# Shaping a helical minibinder against a MerR family regulator

The target was a MerR family transcriptional regulator from an Elusimicrobiota bacterium, possibly a single domain of the protein.

Target sequence: MIDEDKKQHFYTIKDFAKKVGVEEYVLRYWESVFPQLKPLKTEKGHRRYTDEHIPVVEKIKELMWEKKYTIEGAKKELKEIFSKKKNVQQTLFLDFQNVDNKKILNEIKIVLEEILKILEE

Starting binder sequence: SSPLEEALLDLLREDLDATMEALEIIARFLRRVAKTEGPEKVEEDMELIMRVMEKIRKKKARQ

Structure prediction before any mutation:
Amino acid sequence: MIDEDKKQHFYTIKDFAKKVGVEEYVLRYWESVFPQLKPLKTEKGHRRYTDEHIPVVEKIKELMWEKKYTIEGAKKELKEIFSKKKNVQQTLFLDFQNVDNKKILNEIKIVLEEILKILEE
Amino acid sequence: SSPLEEALLDLLREDLDATMEALEIIARFLRRVAKTEGPEKVEEDMELIMRVMEKIRKKKARQ
């Protein structure tokens, strides 16, 4: 399951806006455009953002404000990035259920060595 | 080339922040293996991932 070292922290839209440095009305708009940013809602309808939404907002800020992507371009880019992160997580979860860590540890070592080689160029 | 390798290499080309997030997922997995099977099982992988993450942080700082 999830890392048992951390408990889920929830933010109101006001506290979340302050945390990520984005106005509340901008967050409401981005929520309507980017499904990755949609918060859970309480029984009374109040938004509950999590720490997992922070990198989503930071990426949207980069795409929209720094790289000047169109809305449609940013939606596509965000979808691809998060799909690839999901693939990593799913791969680790499936191999863990097989209780054969030797294979997945070897795969991790190989990819980390490849990344390091690329970065040292 | 495994699905893990393809996903991480694609992220590295496209988005260093997303790459760091994926590496943090892997690091968490390695720590969990260390707890269940002993730290010696992951010692080399942990050192390697910390090196990779540090180099990515430095690359981001230059950009």

The starting design was a 63-residue, three-helix minibinder lying mainly against the target's C-terminal helices. Binder Leu4, Leu8, Ile26 and Phe29 covered a hydrophobic surface including target Val88, Leu92, Ile108 and Val111, while the binder's third helix ran alongside target Leu105 to Glu120. Salt bridges, such as that between binder Asp15 and target Lys59, flanked this surface.

All structures and binding outcomes here were computed, and none was measured.

## Trial 1. Glu14, Asp17 and Asp45

Glu14 to Ala, Asp17 to Glu and Asp45 to Leu together outperformed the starting design in silico and gave the new running best.

In the third helix, Asp45 had only grazed the target, whereas leucine rested against target Leu105 and Lys109, whose long carbon chain suits a nonpolar neighbor. Alanine at 14 gave up a salt bridge to target Lys84 but still touched it, and removed a negative charge near target Glu77 and Glu80. Unlike Asp17, Glu17 was clear of target Glu62. Better packing and less repulsion are both plausible explanations.

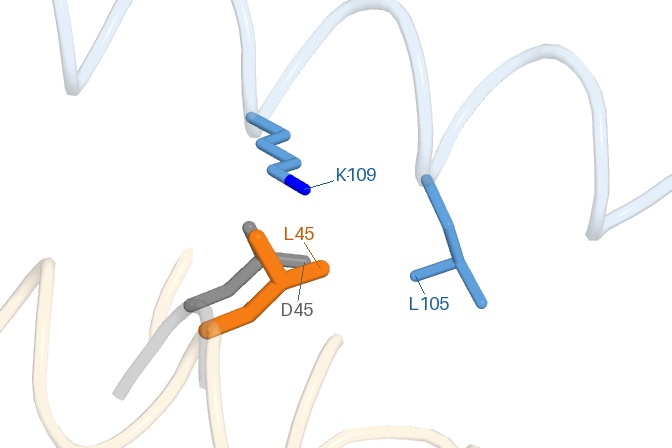
Asp45 to Leu beside target Leu105 and Lys109, with the old side chain gray, the new one orange and target residues blue. In every panel, a dashed line is a polar contact in that particular model; the text follows the consensus of the predictions, so the two can differ.

## Trial 2. Leu4 and Lys41

Leu4 to Ala with Lys41 to Ile underperformed the running best in silico and was discarded.

Alanine, in the first helix, kept leucine's contacts with target Thr91 and Leu92 and added Glu107, while Ile41 met target Leu105 more fully than lysine had. However, binder Leu12 lost target Ile115 and Ile118, and binder Val52 also lost Ile115. Looser packing there may have outweighed the gains.

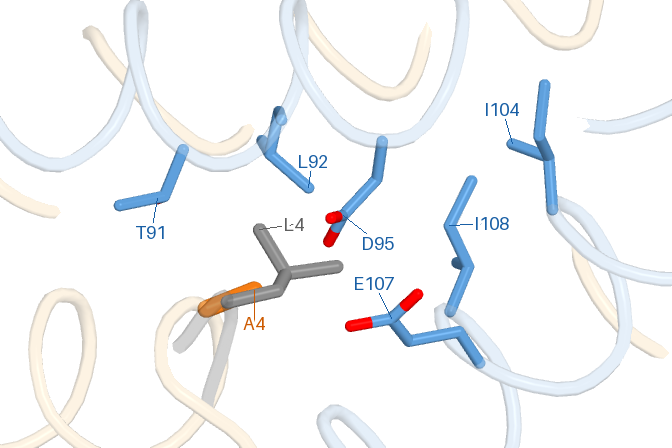
Leu4 to Ala among target Thr91, Leu92 and Glu107.

## Trial 3. Leu9 and Phe29

The pairing of Leu9 to Phe and Phe29 to Tyr was predicted to be severely damaging.

No reliable binding arrangement emerged. In the running best, Leu9 touched target Glu114, and Phe29, in the second helix, nestled among target Phe96, Ile104 and Ile108. A tyrosine hydroxyl could be costly in such oily surroundings, though the extra bulk at 9 could also be responsible.

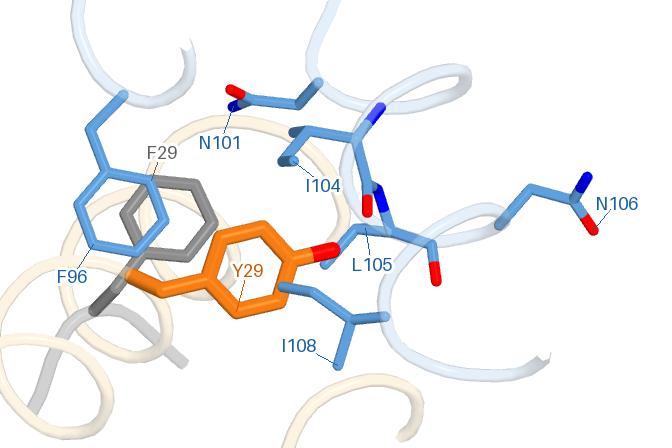
Phe29 to Tyr, overlaid on the earlier design's pose, near target Phe96, Ile104 and Ile108.

## Trial 4. Leu11 and Asp15

With Leu11 to Tyr and Asp15 to Ser, the design underperformed heavily in silico.

Leu11 had lain against target Lys84, Lys85 and Val88, while Asp15, in the following loop, paired with target Lys59 and touched Ile81. The variant could not be placed with confidence. Serine cannot form that salt bridge, and tyrosine may have been too large for leucine's place.

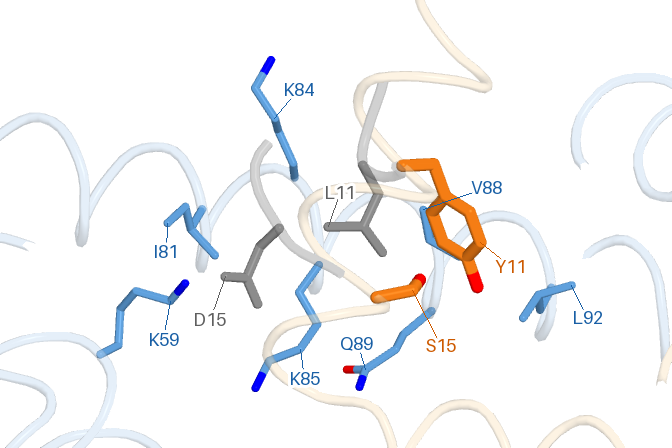
Leu11 to Tyr and Asp15 to Ser, overlaid on the earlier pose, with target Lys59, Ile81, Lys84 and Val88.

## Trial 5. Glu21 and Leu48

Severe damage was predicted for Glu21 to His combined with Leu48 to Phe.

The modelled complex became uncertain. Histidine, usually neutral, would poorly replace the salt bridge from Glu21 to target Lys85, and a rigid ring might not fit where Leu48 had met target Leu112.

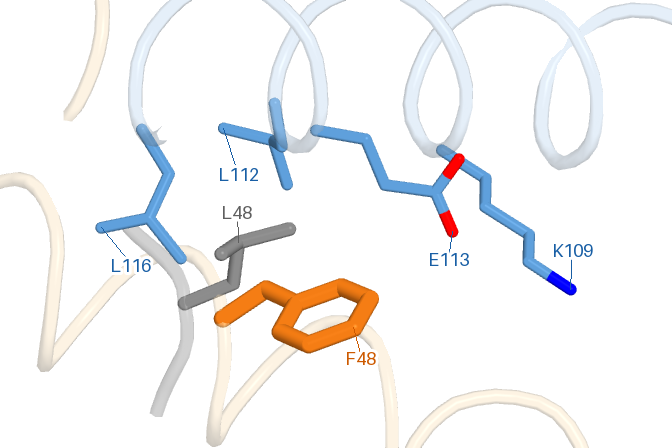
Leu48 to Phe near target Lys109, Leu112 and Leu116.

## Trial 6. Leu9, Ile25 and Leu48

Leu9 to Phe, Ile25 to Met and Leu48 to Asn underperformed by a wide margin in silico.

The original residues had touched target Glu114, Leu92 and Leu112, respectively, and their replacements yielded no trustworthy complex. Polar asparagine is a poor partner for leucine. Together with trial 5, this suggests that position 48 suits a medium-sized aliphatic side chain, although neither trial isolated it.

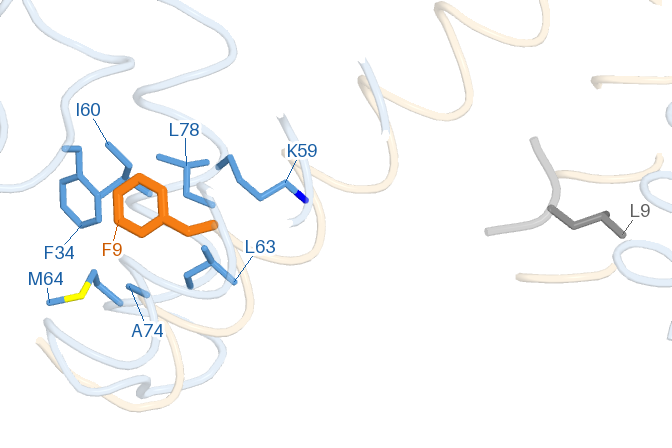
Leu9 to Phe, overlaid on the earlier pose, with target Phe34, Lys59, Ile60 and Leu63.

## Trial 7. Leu8, Ile26 and Leu45

Combining Leu8 to Ala, Ile26 to Phe and Leu45 to Met was predicted to be highly damaging.

Leu8, in the first helix, had spanned target Val88, Val111 and Ile115, but alanine merely brushed the valines. Phe26 added target Val88, Val111 and Leu112 to isoleucine's contacts, and Met45 added target Ile108. Meanwhile, binder Val42 and Val52 lost target Leu105 and Leu112, respectively. The new contacts apparently could not offset these losses and the space left at position 8.

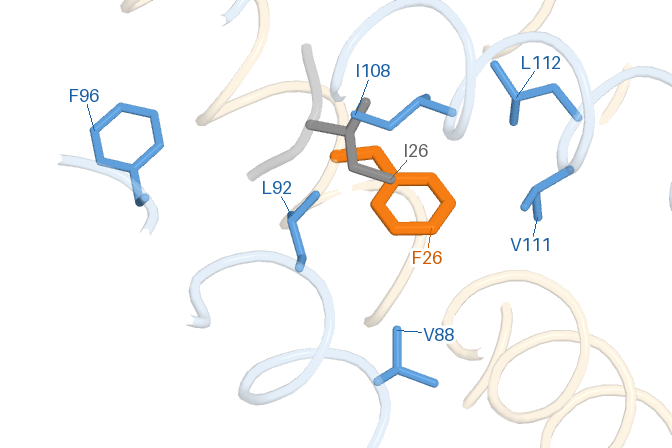
Ile26 to Phe among target Val88, Leu92, Ile108, Val111 and Leu112.

## Trial 8. Leu4, Ile25 and Arg51

A variant carrying Leu4 to His, Ile25 to Gly and Arg51 to Glu underperformed badly in silico.

His4 retained target Thr91, but both it and Gly25 lost target Leu92. Glycine also tends to destabilize helices. Glu51 touched target Leu116 but faced Glu120 with a negative charge, where arginine had formed a salt bridge. The link between binder Asp15 and target Lys59 disappeared too, so packing and charge pairing probably both suffered.

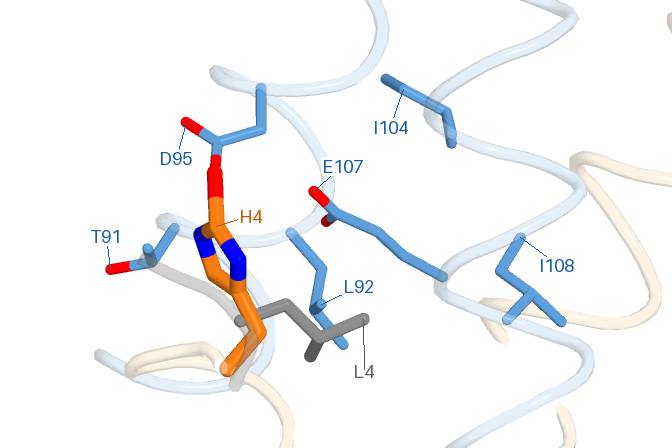
Leu4 to His beside target Thr91 and Leu92.

## Trial 9. Leu12 and Asp15

Leu12 to Val and Asp15 to Ile were jointly predicted to be very damaging.

The binder's position became doubtful. Valine is shorter than Leu12, which had reached target Ile115 and Ile118, and it is less suited to a helix. Isoleucine, like serine in trial 4, removed the charge facing target Lys59, a possible cost common to both variants.

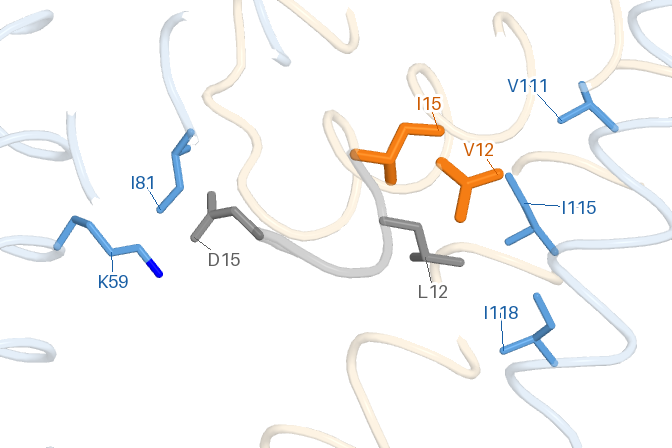
Leu12 to Val and Asp15 to Ile, overlaid on the earlier pose, with target Lys59, Ile81, Ile115 and Ile118.

## Trial 10. Leu8 and Glu21

In silico, Leu8 to Arg with Glu21 to Leu greatly underperformed the running best.

No dependable complex was obtained. In the earlier arrangement, arginine would bring a charge among target Val88, Val111 and Ile115, where shedding water is expensive. Leucine at 21 would also forfeit the salt bridge to target Lys85.

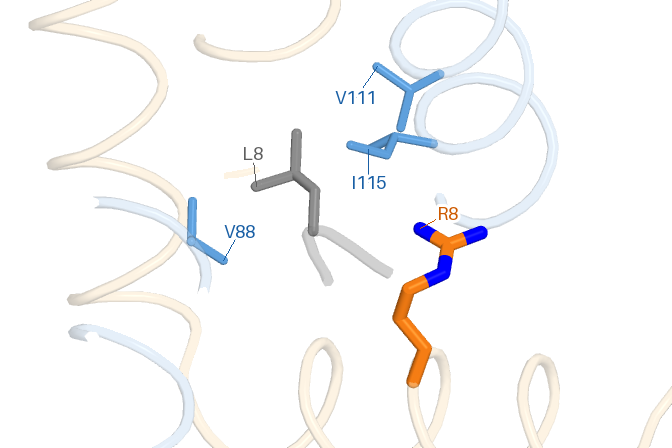
Leu8 to Arg, overlaid on the earlier pose, among target Val88, Val111 and Ile115.

## Trial 11. Ser2, Glu37 and Val52

The prediction for Ser2 to Glu, Glu37 to Gln and Val52 to Trp was strongly damaging.

The variant's placement was unresolved. Val52, in the third helix, had fitted among target Leu112, Ile115 and Leu116, which may leave little room for tryptophan. Glu2 might repel target Glu107, which serine had touched. Glutamine could in principle preserve the hydrogen bond from position 37 to target Asn101.

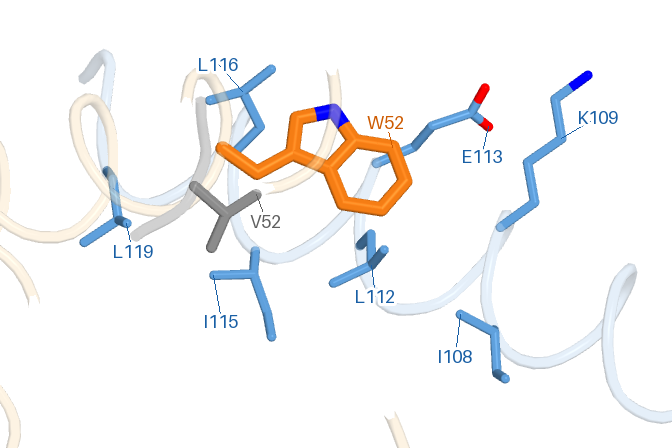
Val52 to Trp, overlaid on the earlier pose, near target Leu112, Ile115 and Leu116.

## Trial 12. Ala7 and Ile26

Ala7 to Leu alongside Ile26 to Met underperformed sharply in silico.

Leu7 kept alanine's contact with target Val88 and added Asn87. Met26, in the second helix, kept target Ile108 but lost Leu92. These modest changes do not readily explain so large a decline.

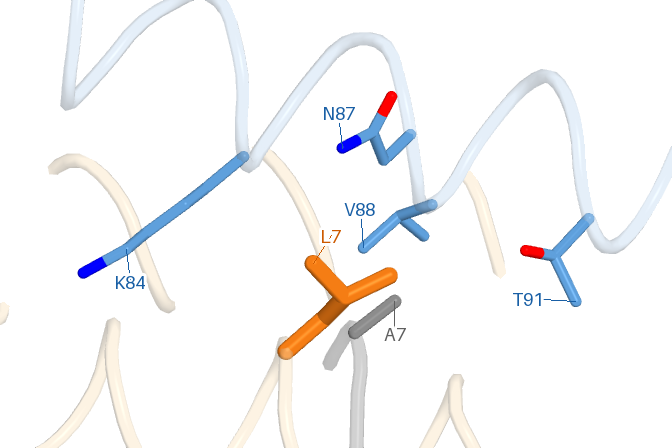
Ala7 to Leu beside target Asn87 and Val88.

## Trial 13. Asp10, Ala14 and Val42

Asp10 to Tyr, Ala14 to Leu and Val42 to Trp were predicted to be damaging as a set.

Tyr10 still touched target Lys84 but lacked aspartate's salt bridge. Leu14 exchanged Lys84 for target Glu77 and Ile81, while Trp42 touched target Leu105 just as valine had. Binder Leu4 and Ala7 also changed or lost partners. The added bulk seemingly did not repay the lost charge pair.

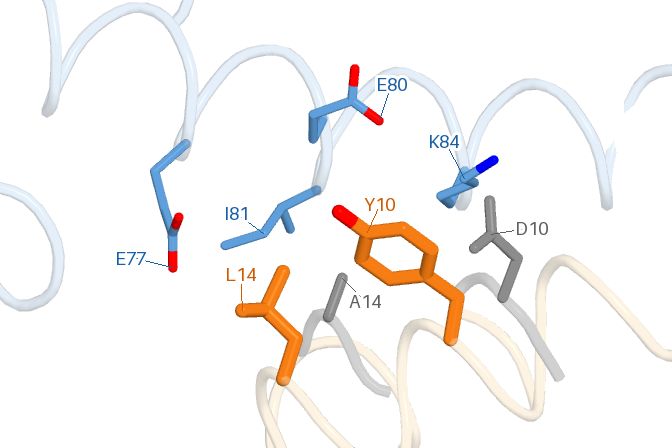
Ala14 to Leu and Asp10 to Tyr near target Glu77, Ile81 and Lys84.

## Trial 14. Leu4, Ala7 and Arg51

Together, Leu4 to Phe, Ala7 to Ile and Arg51 to Lys underperformed drastically in silico.

The model offered no credible docking. Enlarging Leu4 and Ala7, which had faced target Thr91, Leu92 and Val88, may have crowded the first helix, and a larger residue at 7 had also accompanied the decline in trial 12. Lysine retained the charge needed to pair with target Glu120.

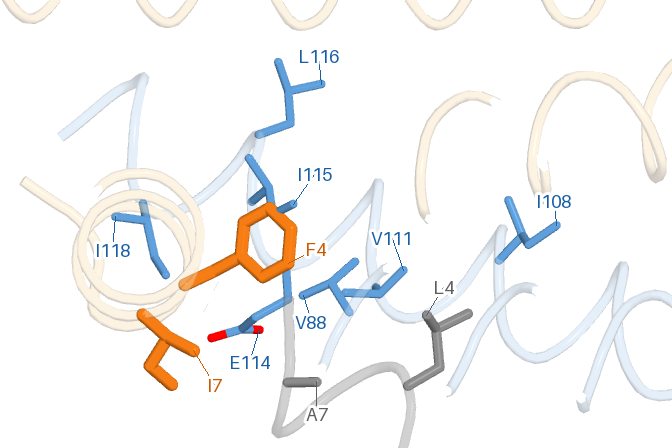
Leu4 to Phe and Ala7 to Ile, overlaid on the earlier pose, with target Val88, Ile108 and Val111.

## Trial 15. Glu5, Phe29 and Val52

Introducing Glu5 to Trp, Phe29 to Trp and Val52 to Tyr was predicted to be severely damaging.

Glu5 had touched target Val111, while Phe29 and Val52 had occupied the hydrophobic patches around target Ile108 and Leu112. Every replacement was larger, and no convincing complex resulted. Crowding is a reasonable inference, consistent with trials 3 and 11.

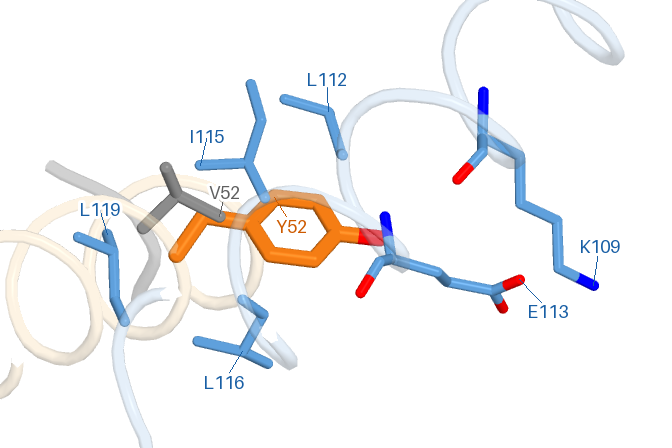
Val52 to Tyr, overlaid on the earlier pose, near target Leu112, Ile115 and Leu116.

## Trial 16. Leu8 and Pro39

Leu8 to Met with Pro39 to Gly was predicted to be advantageous, and this variant became the running best.

Methionine retained leucine's partners, target Val88, Val111 and Ile115. Binder Leu4 gained target Val111, while binder Val42 lost target Leu105. Unlike alanine or arginine, methionine offers both reach and nonpolar character, and its flexibility may have improved the fit. Neither residue at loop position 39 consistently touched the target, but glycine could have helped by relaxing the backbone.

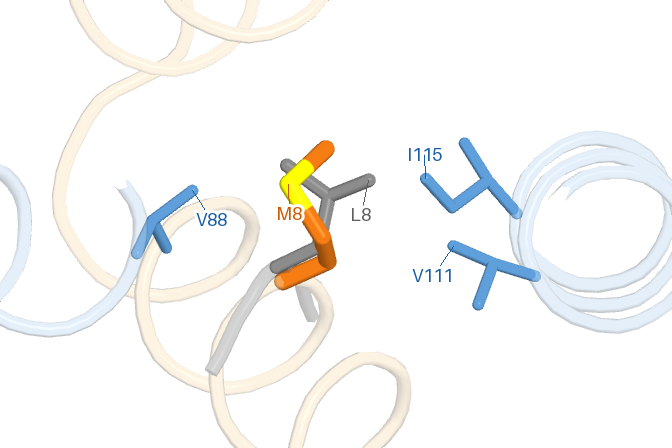
Leu8 to Met among target Val88, Val111 and Ile115.

## Trial 17. Ala22 and Lys41

Ala22 to Val and Lys41 to Glu were predicted to be tolerated, performing about as well as the running best, which was kept.

Valine, in the second helix, settled against target Val88, which alanine had only skimmed. Glu41 lost lysine's hydrogen bond to target Asn106, while binder Met8 and Ile25 lost target Ile115 and Leu92, respectively. Gains and losses may have cancelled.

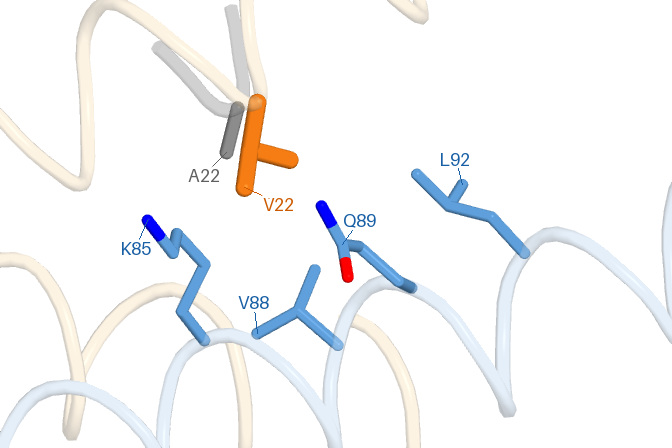
Ala22 to Val near target Val88 and Leu92.

## The final design

The best design overall came from trial 16 and carried Glu14 to Ala, Asp17 to Glu, Asp45 to Leu, Leu8 to Met and Pro39 to Gly. It far outperformed the starting design in silico, with a confidently predicted interface.

Final binder sequence: SSPLEEAMLDLLRADLEATMEALEIIARFLRRVAKTEGGEKVEELMELIMRVMEKIRKKKARQ

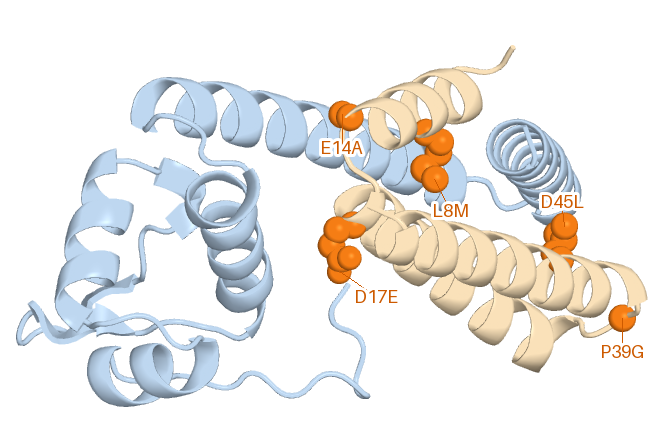
The final complex, with the target pale blue, the binder pale orange and side chains differing from the start as orange spheres.

## What this target wants from a binder

Because mutations always came in groups, individual preferences remain inferences. The predictions favor a closely fitted hydrophobic face. Binder position 8 suits methionine or leucine against target Val88, Val111 and Ile115. Leucines at 4, 11 and 12, isoleucines at 25 and 26, and Phe29 extend that face. Along the third helix, Leu45, Leu48 and Val52 follow target Leu105, Leu112 and Leu116. Alanine appears sufficient at binder positions 7 and 14.

Around this core, the predictions favor complementary charges: binder Asp10, Asp15 and Glu21 opposite target Lys84, Lys59 and Lys85, and binder Arg51 opposite target Glu120.

They disfavor acidic side chains beside the target's glutamates, polar or undersized residues in the hydrophobic face, and larger aromatic replacements, particularly at binder positions 29 and 52.